Designing a nanobody against a DUF4890 protein

The target is a DUF4890 domain-containing protein from Bacteroidota, and the sequence used here may be just one domain of it.

Target sequence: MRKKILLLTAFSFVFSNMSFAQNFERVVRQQKASINSIYKKKRIAQREYYKLMDEQHVIGNTIKKYKRDGYFSPEEKNKIAAKQRRAADRIRRYQRNRERY

The site is a helical surface rich in arginine and lysine, mixed with acidic and hydrophobic side chains. The binder is a nanobody (VHH) with three binding loops, CDR1 to CDR3.

Starting nanobody: QVQLVESGGGLVQPGGSLRLSCAASGSTGDLVFQGWYRQAPGKQRELVAHIGSSGLAFYADSVKGRFTISRDNAKNTVYLQMNSLKPEDTAVYYCNEEVLRDDYDDYDDYDDITSWGQGTQVTVSS

The predicted pose of the binder on its target:
């Protein structure tokens, strides 16, 4: 499946860059909601919750920085996508191995 | 490896204040979490305060409004300002740093690199 190509091919104009920013911001909101949900269900420890949420704030700030420049380079898009993939992976891993501190 | 050096502990009267410092060396990474835990005799180590790379700070309920965590990036130093101290705050306070790994594959249970300081005693007694 050509998911990378789909993400990259929608970039030609400033409008396309704004569409990518909106998608990335939506994923941040979705991941924050997931983190809150699994914490409420006691599937992750308090320390894990703080780590996951801080990661989301870092990603969100990176998106805001790139959006402010008015241009999302292919490298910037790839960087955000990779950060969101790693965050999703960490959300899953923490549910398996809840920290006790 | 990260080296953590605590200072600023001591004996203080109830209602007094102390400021703990933790100087870090060798710290690297994009997702760094620094903070303070404490352990009273016969009790488990508990989180006191924690600050992440975004500047987001978290506090245990027992210290909210009395303690403030802060970070001086130029000095690579984390501070814990402890006000309105109570006898219940008596403990050894440990500085902690955690670095989340961001480049590794599905072999994921080894992600976080955790470092601890030696501890500094805080005693709140009349």
């Amino acid at each position: 499946m050509r998911k990378k190509i789909l993400l990259l091919t929608a970039f030609s104009f400033v409008f396309s860059n704004m569409s990518f920013a909106q998608n990335f911001e939506r994923v941040v909101r979705q991941q924050k909601a997931s983190i809150n949900s699994i914490y409420k269900k006691k599937r992750i420890a308090q320390r894990e919750y703080y780590k996951l949420m801080d990661e989301q704030h870092v990603i969100g700030n990176t998106i805001k920085k790139y959006k402010r420049d008015g241009y999302f380079s292919p490298e910037e898009k790839n960087k955000i996508a990779a950060k969101q993939r790693r965050a999703a992976d960490r959300i899953r891993r923490y549910q398996r191995n809840r920290e006790r501190y | 490896q990260v080296q953590l050096v605590e200072s600023g502990g001591g004996l203080v009267q109830p209602g007094g204040s102390l400021r703990l410092s933790c100087a870090a060396s060798g710290s690297t990474g994009d997702l760094v979490f620094q903070g303070w835990y404490r352990q009273a005799p016969g009790k488990q180590r508990e989180l006191v305060a924690h600050i992440g790379s975004s500047g987001l700070a978290f506090y245990a309920d027992s210290v909210k409004g009395r303690f403030t965590i802060s970070r001086d990036n130029a000095k690579n130093t984390v501070y814990l300002q402890m006000n309105s101290l109570k006898p219940e705050d008596t403990a050894v306070y440990y500085c902690n740093e955690e670095v989340l790994r961001d480049d590794y594959d599905d072999y994921d249970d080894y992600d976080d690199i955790t470092s601890w300081g030696q501890g500094t005693q805080v005693t709140v007694s009349s």

Residues are numbered sequentially along each chain, not by an antibody scheme. At the start, CDR1 and CDR2 lie against the target helix around Y50 to V58, while the acidic CDR3 reaches target R47, K51, R86 and R90. Each round makes one or more swaps in the parent, the best nanobody so far. The interfaces are generated by a model, and every effect on binding is predicted from them rather than measured.

1. G52W, R101M and D111S are tried together. G52 in CDR2 only grazes target D54; in CDR3, R101 makes a backbone hydrogen bond to target R90, and D111 has no steady partner. The combination is predicted to be strongly deleterious. The model can no longer place the nanobody reliably. Tryptophan may not fit where glycine lies against the helix, though this round cannot separate the swaps.

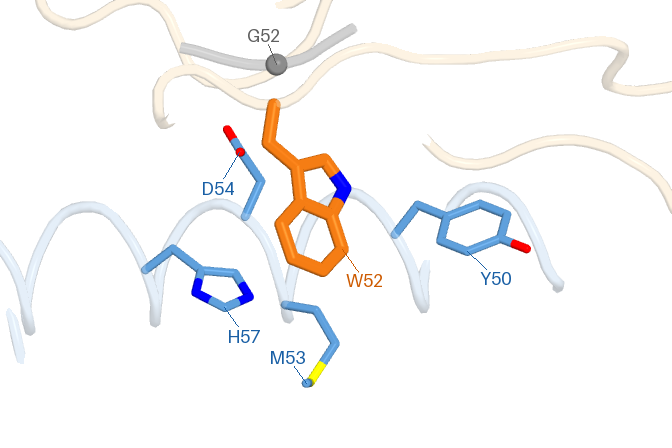
G52W near target Y50, M53, D54 and H57, with the old side chain in gray, the new one in orange and target residues in blue. Only one of the repeated predictions is pictured each time, with dashes for its possible hydrogen bonds; the discussion ignores those that don't recur across predictions.

2. D102I replaces a CDR3 aspartate that has a backbone hydrogen bond to target R86. The swap is expected to hurt, so the parent stays. Isoleucine keeps that bond, leaving the result unexplained by contacts. A greasy side chain may simply suit these charged surroundings poorly.

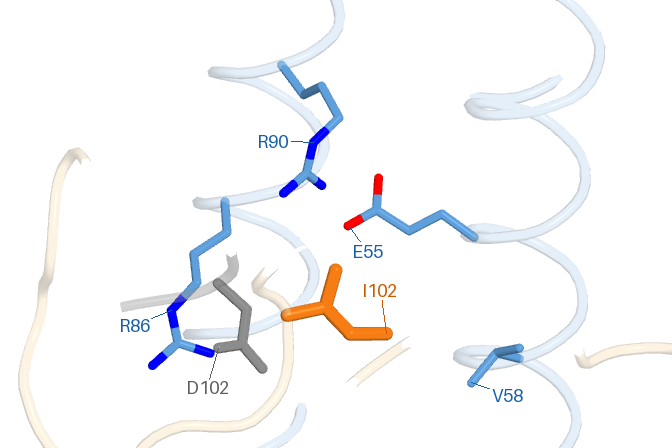
D102I with target E55, V58, R86 and R90.

3. This round combines S54R, L100Q and D112L. Binder S54 hydrogen-bonds to target D54 and rests against H57; L100 lies against target K51 and R90; D112 forms a salt bridge with target K51 and a hydrogen bond to Y94. By the model, the variant is far less likely to bind. No dependable pose emerges. Crowding at binder position 54 and losing an acid beside a lysine are both plausible causes.

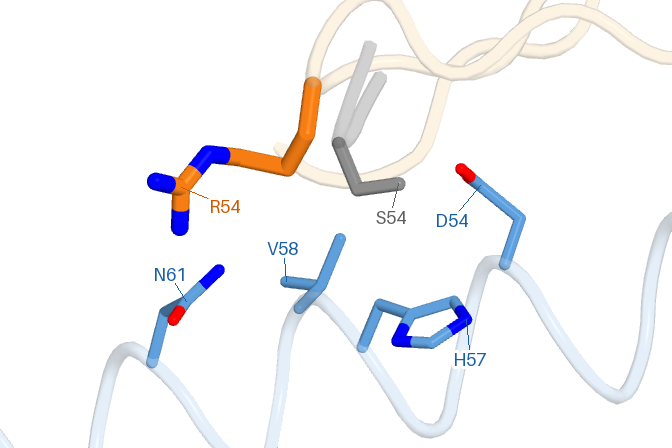
S54R beside target D54, H57, V58 and N61.

4. S53W, L100M and D112E come next. Binder S53 has a backbone hydrogen bond to target D54, L100 touches target K51 and R90, and D112 bonds to target K51 and Y94. The set is predicted to be deleterious. W53 adds contact with target V58, M100 keeps leucine's partners, and E112 moves its salt bridge to target R90. Binder L31 loses target E55, and S54 loses its backbone bond to target D54, which may outweigh the gains.

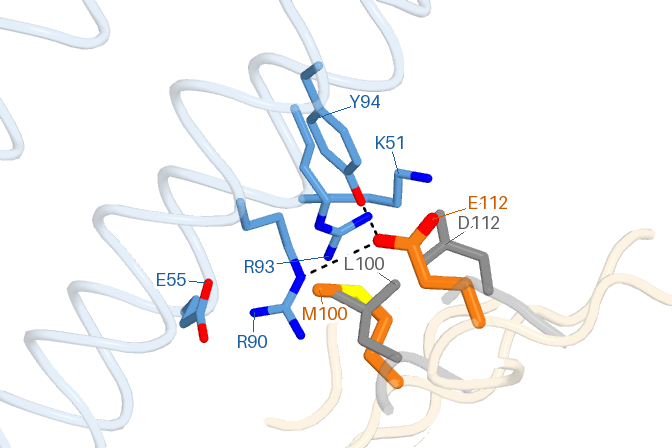
D112E and L100M among target K51, E55, R90, R93 and Y94.

5. The swaps are S54D, E98N and D103L. Binder S54 hydrogen-bonds to target D54, E98 forms salt bridges with target R47 and K51, and D103 brushes target R86. Together they are expected to hurt greatly. The model finds no convincing placement, so any explanation is tentative: an acid at binder position 54 would face the target's own aspartate, and asparagine cannot replace E98's charge pairing.

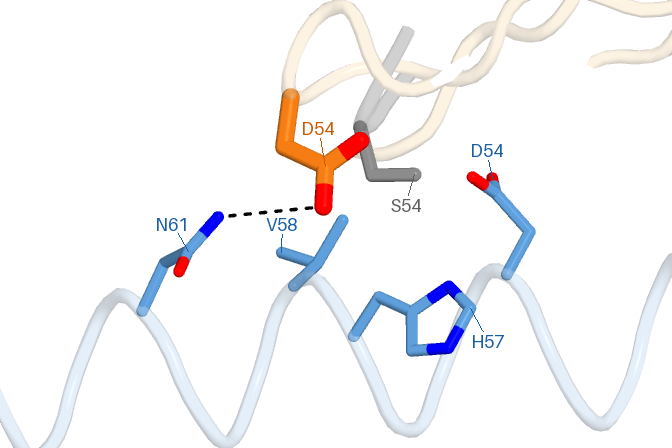
The binder's S54D near target D54, H57, V58 and N61.

6. S53R alone alters the CDR2 serine that has a backbone hydrogen bond to target D54. It is predicted to be neutral, and the parent is kept. R53 only skims target D54, and neighbouring S54 loses its backbone bond there. New contacts elsewhere, including binder D30 with target V58 and binder L56 with target D54, may compensate.

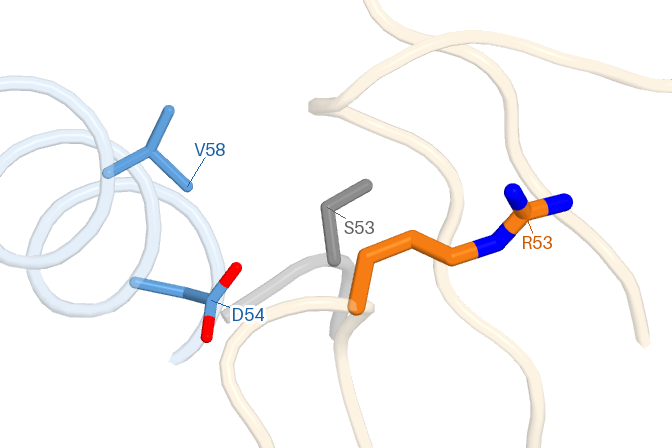
S53R with target D54 and V58.

7. G52K puts lysine in place of the glycine that grazes target D54. This single swap makes binding far less likely, by the model. The nanobody has no reliable pose, as in the round containing G52W. The likeliest reading is that this position lies too close to the helix for a large side chain.

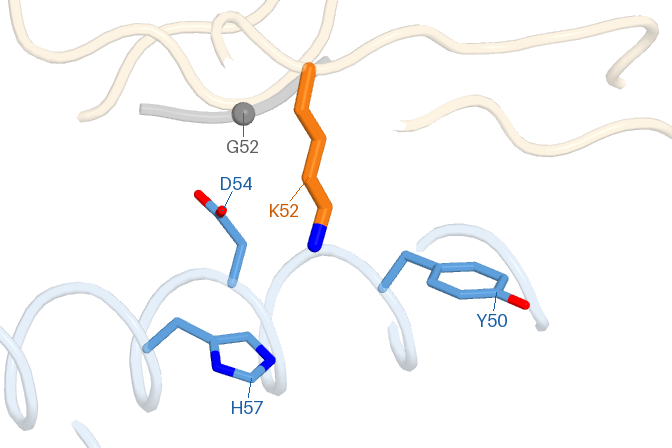
G52K near target Y50, D54 and H57.

8. L31M, F58L and E98Q change a residue in each loop. Binder L31 touches target E55 and V58, F58 rests on target Y50, and E98 pairs with target R47 and K51. The trio is expected to hurt. M31 keeps the same partners and L58 adds target Q46 and R47, but Q98 trades the salt bridges for a hydrogen bond and packing with target K51. The lost charge is the main suspect, although it is not tested alone.

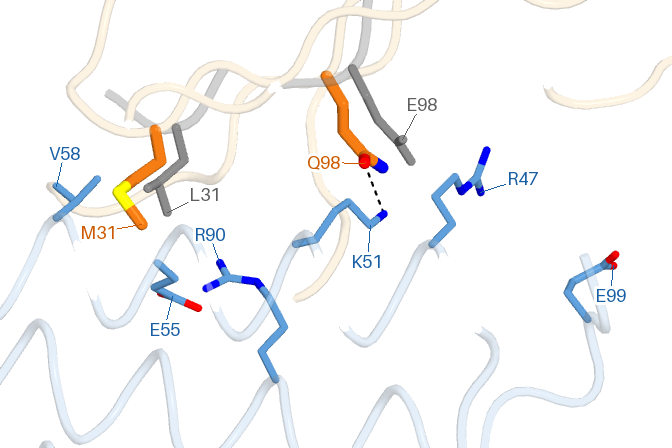
E98Q and L31M with target R47, K51, E55 and V58.

9. L31D, F33W and N96G are made together. In CDR1, L31 lies against target E55 and V58, and F33 against target K51 and D54; N96 in CDR3 has no lasting target contact. The predicted effect is deleterious. The nanobody shifts, D31 hardly reaches target V58, and W33 retains only target K51. An acid near target E55 and a bulkier ring could each disturb the fit.

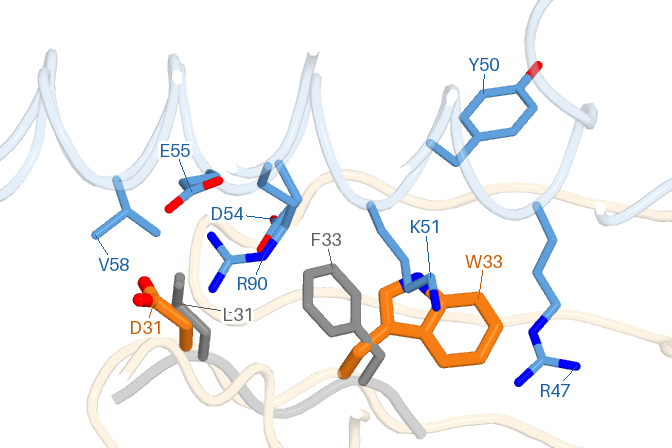
F33W and L31D with target Y50, K51, D54, E55 and V58.

10. D102Q revisits the aspartate with the backbone hydrogen bond to target R86. By the model, binding is about as likely as before, and the starting design remains the parent. Q102 makes only glancing contact with target E55, R86 and R90. Set beside D102I, this suggests that polarity matters more here than the charge itself.

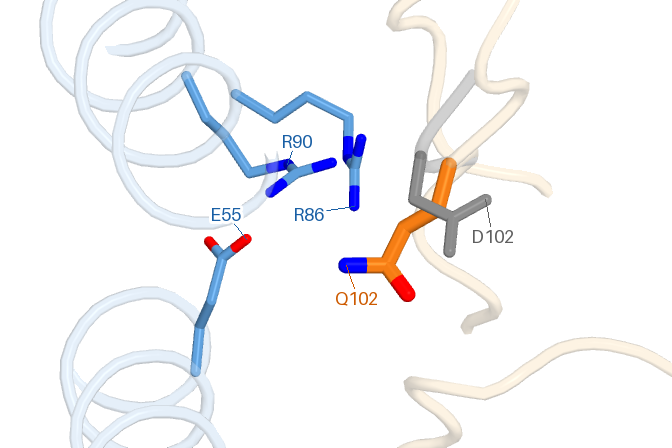
D102Q beside target E55, R86 and R90.

11. This round joins S53R, F58L and L100E. Binder S53 has its backbone bond to target D54, F58 rests on target Y50, and L100 lies against target K51 and R90. The combination is predicted to be beneficial and becomes the parent. In a shifted pose, E100 forms salt bridges with target K51 and R90 and a hydrogen bond to Y94. R53 keeps the backbone bond and touches target V58, which binder L31 leaves, while L58 spreads across target Q46, R47 and Y50. Placing an acid between basic side chains is an attractive explanation, especially as S53R alone is neutral, but the gain belongs to the three swaps together.

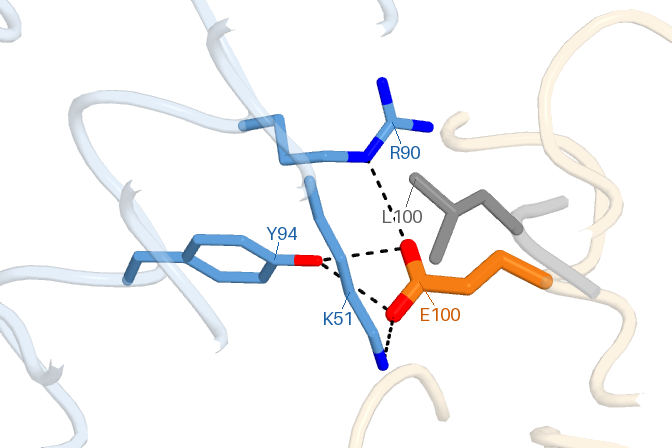
L100E with target K51, R90 and Y94.

12. F33Y adds a hydroxyl to the CDR1 ring that now sits against target Y50, K51 and D54. The swap is expected to help, and it is carried forward. Tyrosine preserves that packing and adds a hydrogen bond to the backbone of target K51. The benefit probably comes from gaining a polar anchor with little change in shape.

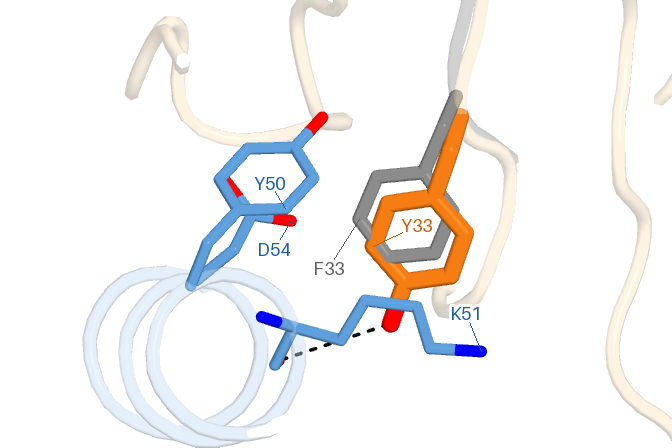
F33Y with target Y50, K51 and D54.

13. L31N replaces the CDR1 leucine resting against target E55. The model predicts a strongly deleterious effect, and the parent stands. N31 only brushes target E55 and R90. Other contacts vanish too: binder D30 with target V58, binder I51 with target Y50, and binder Y104 with target R86. Leucine's nonpolar bulk may help seat the loops, which would also fit the round containing L31D.

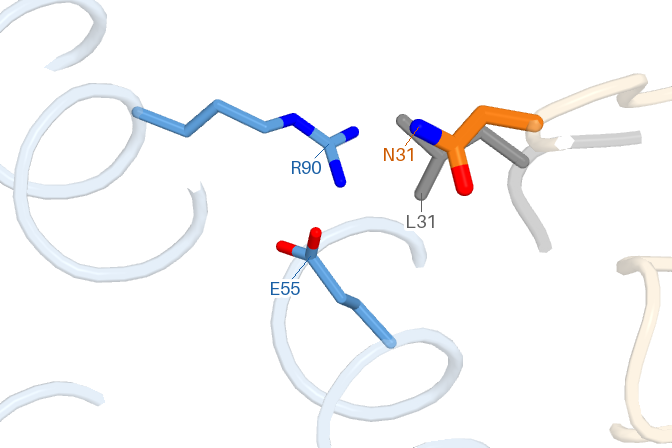
L31N near target E55 and R90.

14. D30E, L58A and R101E are tried together. Binder D30 touches target V58 and forms a salt bridge with K83, L58 covers target Q46, R47 and Y50, and R101 now grazes target R90. This variant is much less likely to bind, by the model. The pose moves, although E30 keeps its partners and E101 makes a backbone hydrogen bond to target R90. A58 reaches only target Y50, so lost packing is a plausible cause.

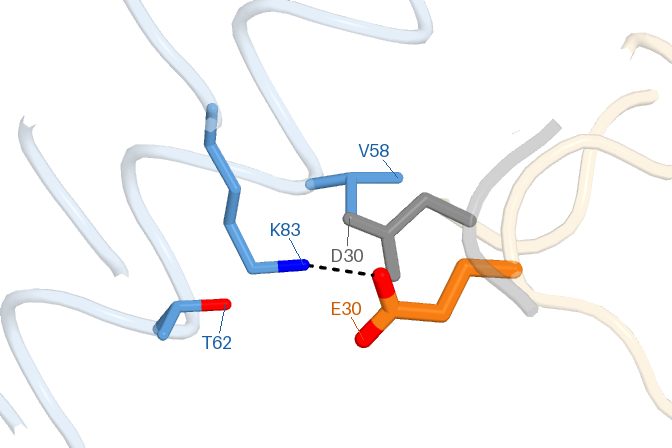
D30E with target V58, T62 and K83.

15. D30E and L58A now accompany D102I. Binder D30 meets target V58 and K83, L58 covers target Q46, R47 and Y50, and D102 in this parent forms a salt bridge with target R86. These swaps are expected to hurt and are not kept. As the nanobody shifts, E30 and I102 lack the old salt bridges, and A58 again touches only target Y50. Binder R53 pairs with target E55 but approaches the like-charged R90. The cost may be spread over several of these changes.

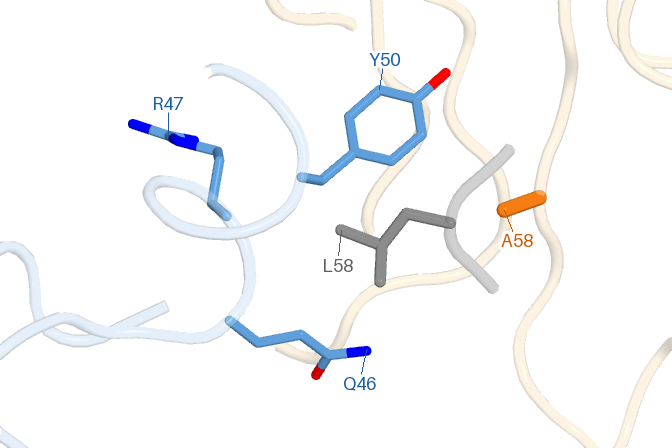
L58A beside target Q46, R47 and Y50.

16. Y33L exchanges the tyrosine that lies against target Y50, K51 and D54 and hydrogen-bonds to the K51 backbone. It is predicted to be highly deleterious. In an altered pose, L33 touches target R47, Y50 and K51 without the hydrogen bond, and binder D30 and L31 lose their partners. Despite new contacts elsewhere, leucine seems unable to hold CDR1 in place as the ring does.

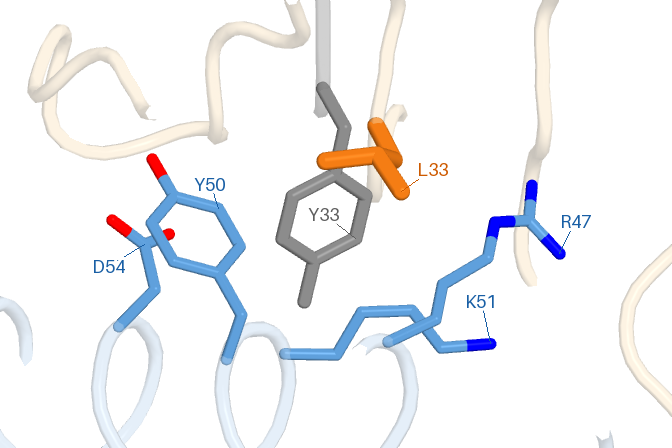
Y33L with target R47, Y50, K51 and D54.

The best design overall comes from round 12 and carries F33Y, S53R, F58L and L100E. By the model, it is far more likely to bind than the starting nanobody, and its interface is predicted with confidence.

Final nanobody: QVQLVESGGGLVQPGGSLRLSCAASGSTGDLVYQGWYRQAPGKQRELVAHIGRSGLALYADSVKGRFTISRDNAKNTVYLQMNSLKPEDTAVYYCNEEVERDDYDDYDDYDDITSWGQGTQVTVSS

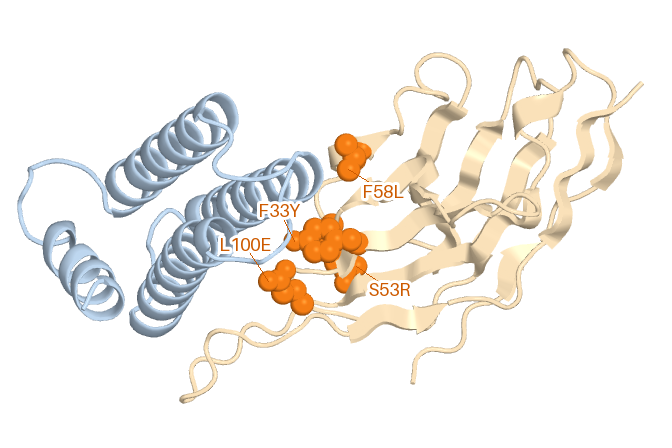
The whole final complex, with the target in pale blue, the binder in pale orange and side chains that differ from the start as orange spheres.

For this target, the predictions favor an acidic CDR3 facing the basic patch. Binder E98 pairs with target R47 and K51, while E100 pairs with target K51, R90 and R93 and hydrogen-bonds to Y94. Binder position 102, beside target R86, appears to prefer a polar residue, and D30 in CDR1 adds a salt bridge to target K83.

Along the target helix from Q46 to V58, the predictions favor a close fit from the binder: tyrosine at 33, leucine at 31, glycine at 52, a small hydrogen-bonding serine at 54, and leucines at 56 and 58 against target Y50. Arginine is accommodated at 53. Single swaps argue against lysine at 52, asparagine at 31, leucine at 33 and isoleucine at 102. Combined swaps suggest, less firmly, avoiding a charged residue at 54, alanine at 58 and loss of the acid at 98.